# Designing a minibinder for a fatty acid-binding protein-like target

How can one small protein cover a greasy patch while satisfying the charged groups beside it? This site on the 14 kDa fatty acid-binding protein-like protein of Saccoglossus kowalevskii poses that problem, with a largely hydrophobic helix next to loops and strands of mixed polarity. Every structure and every gain or loss of binding here is computed, and none has been checked by measurement.

Target sequence: MSILQLMIGKWKHDRDSDDDDLIEVLMQGMGLPLAVARITACSSPVINISQNGDVYCIQFDIEKQSFVATFKIGQPFDEMTNPMGKKRKSLTYIDDEGRLVMKAVDPKDTFISIWNVQGDELTTTLVDDDEKAVRYYHRV

Starting binder: MLNKEVRLSPEEFEELAQMFIDYEKGEDPILAFLINLLGIEEWELGDDEIILKYYPANSDDPNELVEITVYKQ

A model of the two together, with the target as the first chain:
Amino acid sequence: MSILQLMIGKWKHDRDSDDDDLIEVLMQGMGLPLAVARITACSSPVINISQNGDVYCIQFDIEKQSFVATFKIGQPFDEMTNPMGKKRKSLTYIDDEGRLVMKAVDPKDTFISIWNVQGDELTTTLVDDDEKAVRYYHRV
Amino acid sequence: MLNKEVRLSPEEFEELAQMFIDYEKGEDPILAFLINLLGIEEWELGDDEIILKYYPANSDDPNELVEITVYKQ
């Protein structure tokens, strides 16, 4: 079964590998002051992943707001990266380890997210240059 | 009730406190985003701590409250 099939479903945030590392990685991608991003990271997102044909939809619910990414593997798409409407053009592919990688098309934007499933645990590994953090979710 | 803690350097803490003060006087679009994202209903500004409160959208208990205590380190 492919990683994409395993990802389909609803996932509730469980824990993070290191809160300080996560906050720093997310803040750079959202362009928020550090204090605001630390408080934003206290949220417990819910992720809903669905598929219609070769189109995938990831809906990221952060408390009172929702963010949606709709894409086909290997095709660029627009992704909103901060609350003021900033966009990132991104693409997805499956790496050699069978994980879903989402990265910016612009090589100067070094933000990468890596999505993996083992059993009923979804991980999102967030990377920006030398900084790395992992968010853990359980299937609901 | 869920309790969460955030620890800030003195400079970060004073910056956040000032953002809340500025928000109450007019608008601070970044703080307005945070308030609307989490649904923050109440905040208390102290010298060494700031307390934020909201009801999480994805709780099994609709009356469950999240309290975030922001400490000045």

Each mutant is made from, and compared with, the current lead, initially the starting binder. Swapped residues belong to the binder, and the residues they touch belong to the target.

## The binder's loop and second helix

Loop residue Asn58 touches target Val46 and hydrogen-bonds through its backbone to Lys12. True or false: after swapping asparagine 58 to leucine, the binder is no longer predicted to bind as well as the current lead.

Prediction: False; it binds about as well. Leu58 keeps Val46 and reaches Asp61, Ile62 and Glu63, but loses the Lys12 bond, perhaps an even trade. The lead is unchanged.

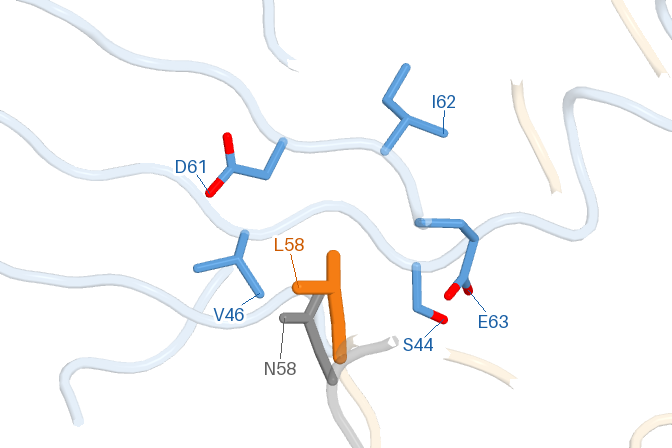
Asparagine 58 to leucine near target Val46, Asp61, Ile62 and Glu63, with the old side chain gray, the new one orange and target residues blue. Only one of the repeated predictions is pictured each time, with dashes for its possible hydrogen bonds; the text counts only contacts that most of the models share.

In helix 2, Phe33 touches target Pro83, Leu34 touches Val36 and Ile39, and Leu37 meets Ile62, Gln65 and Phe67. Tyr54, in strand 3, lies against Glu63. True or false: swapping phenylalanine 33 to threonine, leucine 34 to tyrosine, leucine 37 to arginine and tyrosine 54 to phenylalanine weakens predicted binding.

Prediction: True, it becomes far weaker, with no reliable placement on the target. Putting polar groups into greasy contacts may be costly, but no single swap can be blamed.

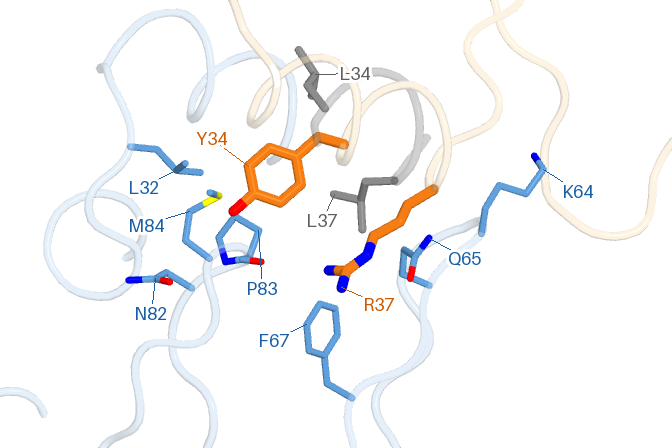
Leucine 37 to arginine and leucine 34 to tyrosine, overlaid on the earlier pose near target Gln65, Phe67 and Pro83.

Phe33 rests on target Pro83 alone. Is modelled binding better after swapping phenylalanine 33 to tryptophan, or not?

Prediction: Better, yes. Trp33 retains Pro83 and adds Met30, Leu32 and Val36, so the larger ring probably buries more hydrophobic surface. This mutant becomes the current lead.

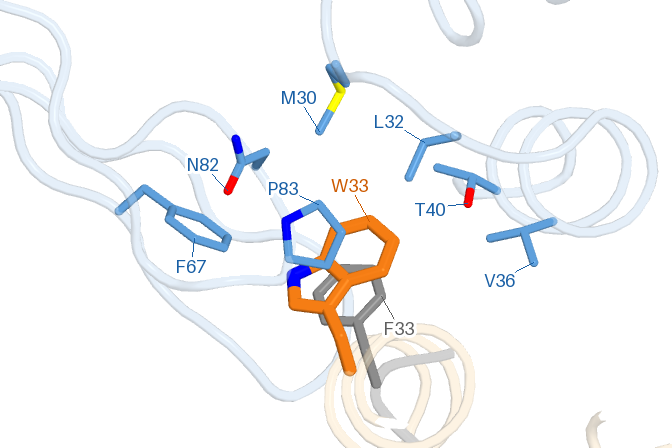
Phenylalanine 33 to tryptophan among target Met30, Leu32, Val36 and Pro83.

Leu38, in helix 2, lies against target Glu63. True or false: with leucine 38 to alanine, the binder is expected to fall short of the current lead.

Prediction: True, it binds far less well and has no dependable pose. A lone methyl group probably cannot fill the space that leucine occupies.

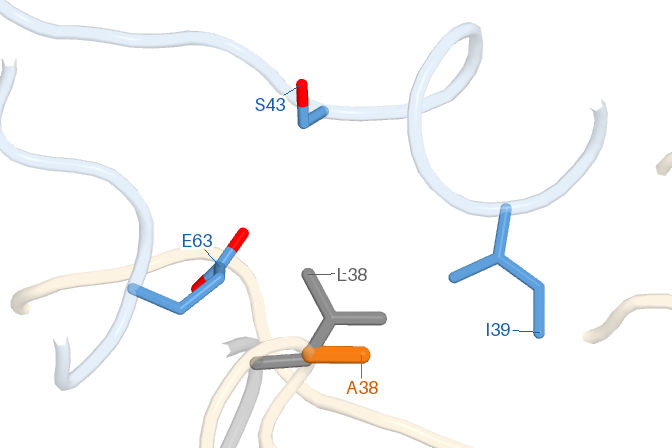
Leucine 38 to alanine beside target Ile39, Ser43 and Glu63.

With Trp33 in place, loop residue Asn58 touches only target Val46. True or false: asparagine 58 to leucine makes this version a weaker binder in the model.

Prediction: False; its binding barely shifts. Leu58 also touches only Val46, apparently offering nothing extra, and the lead keeps asparagine.

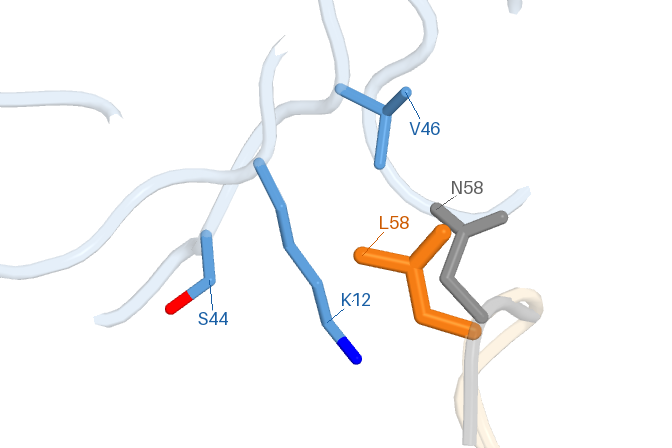
Asparagine 58 to leucine near target Lys12, Ser44 and Val46.

## The face against the target's helix

Leu34 sits in helix 2 against target Val36 and Ile39. Does swapping leucine 34 to serine improve predicted binding, or not?

Prediction: It does not. Binding is much worse, and the pose becomes uncertain. Small, polar serine likely leaves those hydrophobic side chains poorly covered.

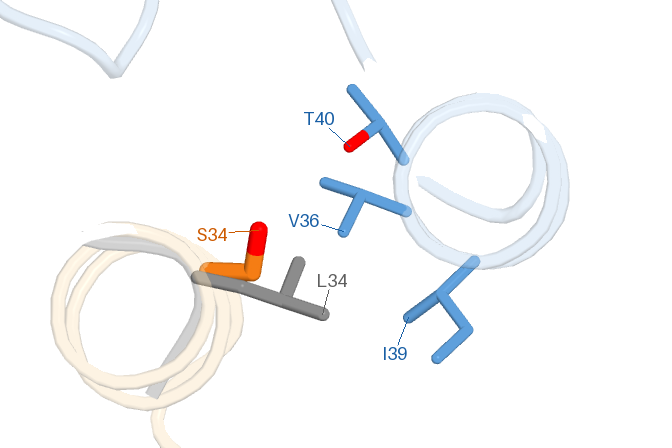
Leucine 34 to serine beside target Val36, Ile39 and Thr40.

Met19, in helix 1, also touches target Val36. True or false: with methionine 19 to valine, computed binding drops below that of the current lead.

Prediction: True, by a wide margin, and no convincing complex forms. Valine is still greasy, but it is shorter and less suited to helices, so reach or local structure may suffer.

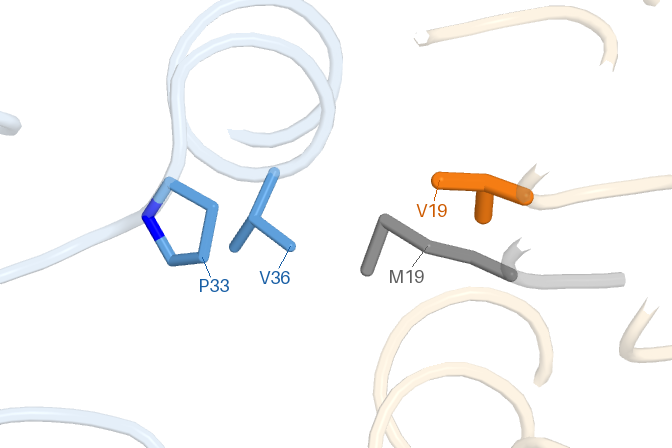
Methionine 19 to valine near target Pro33 and Val36.

Along helix 2, Ile30 touches target Pro33 and Val36, Trp33 covers the patch around Pro83, Leu34 meets Val36 and Ile39, and Leu37 meets Ile62, Gln65 and Phe67. True or false: swapping isoleucine 30 to lysine, tryptophan 33 to isoleucine, leucine 34 to phenylalanine and leucine 37 to phenylalanine weakens modelled binding.

Prediction: True, greatly, leaving no trustworthy pose. The added charge, the lost tryptophan or crowding by two new rings could each contribute.

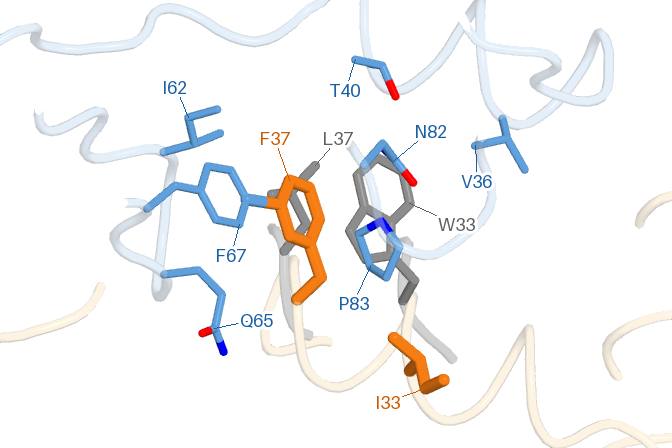
Leucine 37 to phenylalanine and tryptophan 33 to isoleucine near target Val36, Ile62, Phe67 and Pro83.

In the same helix, Pro29 touches target Met84, Leu34 touches Val36 and Ile39, and Leu38 touches Glu63. The backbone of strand residue Tyr55 bonds to Lys64. Is predicted binding better after swapping proline 29 to leucine, leucine 34 to arginine, leucine 38 to valine and tyrosine 55 to methionine, or not?

Prediction: No, it is far worse, and the binder cannot be placed with confidence. Burying arginine's charge is a plausible cause, though the other swaps cloud the answer.

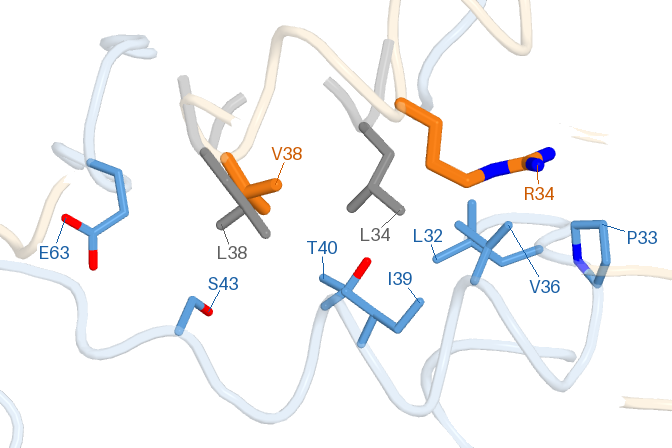
Leucine 38 to valine and leucine 34 to arginine, overlaid on the earlier pose near target Val36, Ile39 and Glu63.

Consider Leu34 again, against target Val36 and Ile39. True or false: with leucine 34 to isoleucine, the binder is no longer expected to match the current lead.

Prediction: True, it binds much less well, without a credible pose. Since these isomers are similarly greasy, leucine's shape or its stronger preference for helices probably matters.

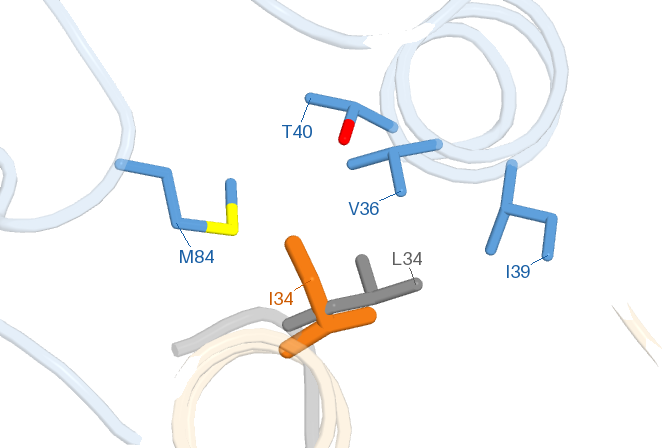
Leucine 34 to isoleucine beside target Val36, Ile39 and Thr40.

## The loop beside target Glu63

Loop residue Pro56 only grazes target Glu63 and Lys64. True or false: proline 56 to threonine makes a weaker binder in the model.

Prediction: False, it makes a stronger one. Thr56 hydrogen-bonds to Glu63, to which proline has no donor to offer. Binder Asn58 gains contact with Lys12 and bonds to the backbones of target His13 and Ser44, while binder Pro29 leaves Met84. The new polar links likely explain the gain, and this mutant becomes the current lead.

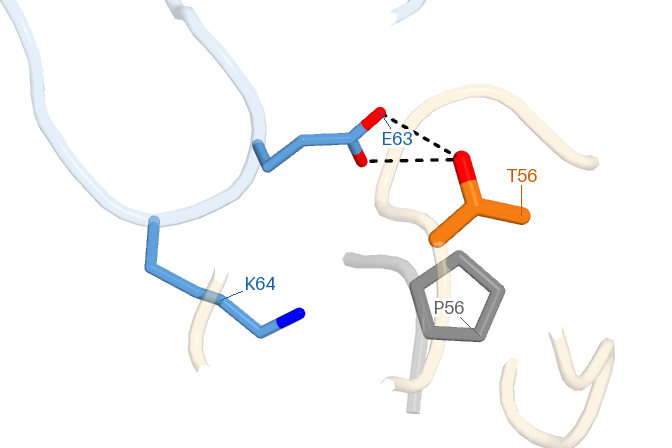
Proline 56 to threonine beside target Glu63 and Lys64.

Glu12, in helix 1, touches target Leu34, and the backbone of Asn36, in helix 2, bonds to Gln65. Thr56 bonds to Glu63, and Asn58 to His13 and Ser44. Does computed binding improve on swapping glutamate 12 to lysine, asparagine 36 to glycine, threonine 56 to asparagine and asparagine 58 to glutamine, or not?

Prediction: It does not; it is far worse, with no secure pose. Glycine may loosen the helix, or the loop's hydrogen bonds may be misaligned, but these effects cannot be separated.

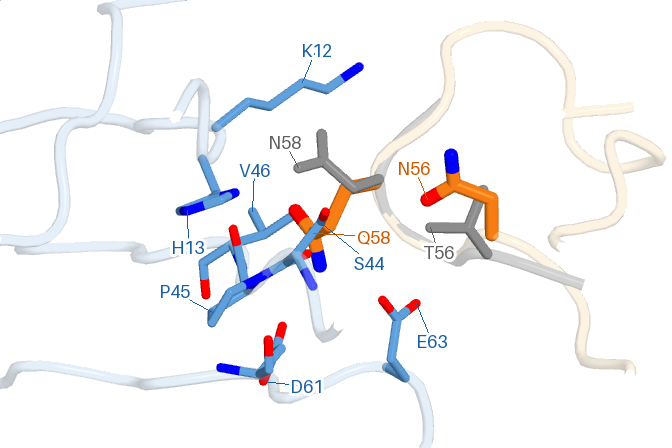
Asparagine 58 to glutamine and threonine 56 to asparagine, overlaid on the earlier pose near target His13, Ser44 and Glu63.

Ile30 touches target Pro33 and Val36, Tyr54 and Ala57 lie against Glu63, and Asn58 nestles by Lys12, Ser44 and Val46. True or false: after swapping isoleucine 30 to lysine, tyrosine 54 to asparagine, alanine 57 to tyrosine and asparagine 58 to phenylalanine, predicted binding falls behind the current lead.

Prediction: True, far behind, and the pose is unresolved. Two bulky rings may crowd the loop, or lysine may suit its greasy surroundings poorly; neither is tested alone.

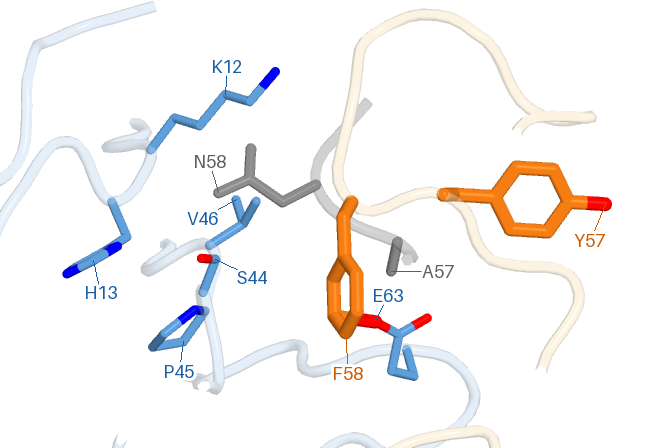
Asparagine 58 to phenylalanine and alanine 57 to tyrosine near target Lys12, Ser44, Val46 and Glu63.

## Around target Ile39 and the rim

Leu16, in helix 1, rests on target Ala35 and Ile39. True or false: leucine 16 to tyrosine weakens the modelled interaction.

Prediction: True, it becomes much weaker. Tyr16 keeps both contacts, and binder Glu12 even gains a salt bridge to Arg38. However, binder Met19 loses Val36 and Asn58 loses its His13 bond, suggesting that the larger ring shifts the fit.

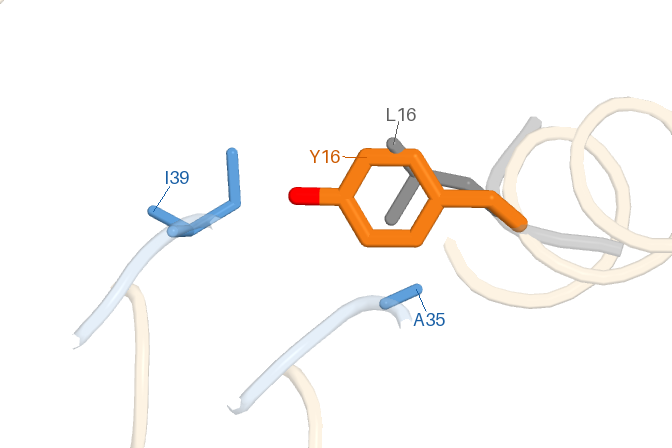
Leucine 16 to tyrosine against target Ala35 and Ile39.

Leu38 now touches target Ser43 as well as Glu63. Is predicted binding better after swapping leucine 38 to lysine, or not?

Prediction: No, it is far worse. Lys38 hydrogen-bonds to Ser43 and the backbone of target Ile39, and touches Glu63 without forming a salt bridge. Binder Leu37 and Tyr55 lose their backbone bonds to Lys64, and Leu37 loses Gln65. As with alanine, leucine's snug hydrophobic fit seems to be missed.

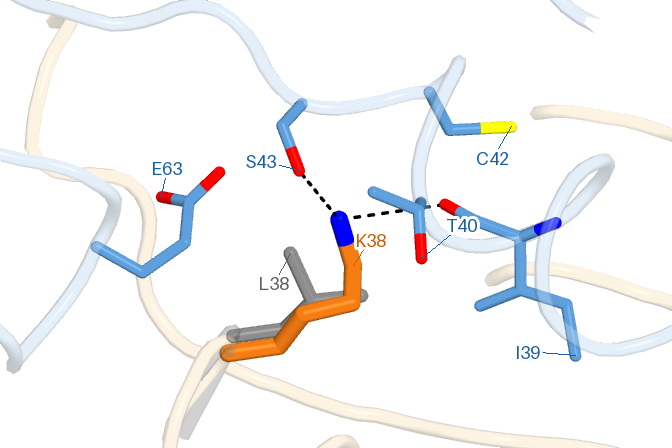
Leucine 38 to lysine among target Ile39, Ser43 and Glu63.

Lys4, in strand 1, touches target Cys42 and bonds to its backbone. Glu12 touches target Leu34, Asn58 bonds to His13 and Ser44, and loop residue Ser59 brushes Lys12. True or false: after swapping lysine 4 to histidine, glutamate 12 to aspartate, asparagine 58 to leucine and serine 59 to glycine, the binder is expected to trail the current lead.

Prediction: False; it binds better and becomes the current lead. His4 keeps Cys42 without the hydrogen bond, Asp12 keeps target Leu34, and Gly59 has no lasting contact. Leu58 trades asparagine's bonds for packing against Val46, Asp61, Ile62 and Glu63. Glycine might help the loop settle, but no swap earns sole credit, particularly as Leu58 alone makes little difference in earlier leads.

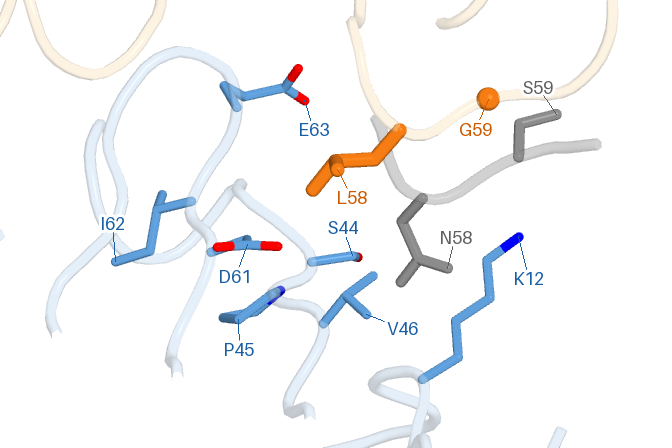
Asparagine 58 to leucine and serine 59 to glycine near target Lys12, Val46, Asp61, Ile62 and Glu63.

## What this target wants

The best design overall carries His4, Asp12, Trp33, Thr56, Leu58 and Gly59. It is predicted to bind far better than the starting binder, with a confidently modelled interface.

Final binder: MLNHEVRLSPEDFEELAQMFIDYEKGEDPILAWLINLLGIEEWELGDDEIILKYYTALGDDPNELVEITVYKQ

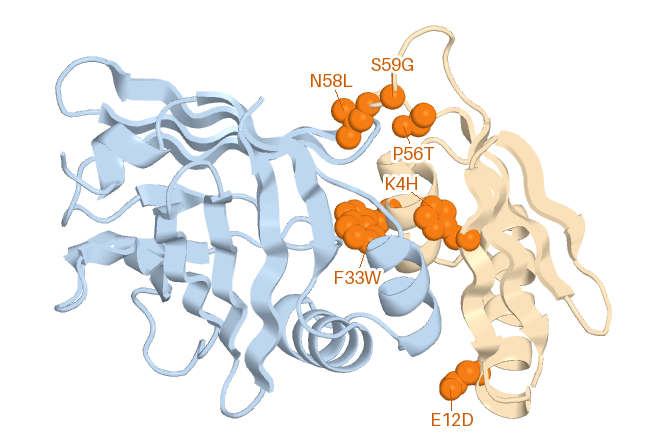
The final complex, with the target pale blue, the binder pale orange and side chains that differ from the start as orange spheres.

The predictions favor a closely fitted hydrophobic face: binder Leu16, Met19 and Leu34 against the target helix around Val36 and Ile39, a large aromatic Trp33 over Met30, Leu32 and Pro83, and Leu38 beside Glu63. Binder Ile30 and Leu37 extend this face, though neither is tested alone.

At the polar edge, they favor a hydrogen-bond donor such as Thr56 for target Glu63, and intact backbone bonds to Lys64. Binder position 58 accepts asparagine or leucine.

They argue against tyrosine at binder position 16, valine at 19, serine or even isoleucine at 34, and alanine or lysine at 38. New polar contacts do not appear to repay a disturbed hydrophobic fit.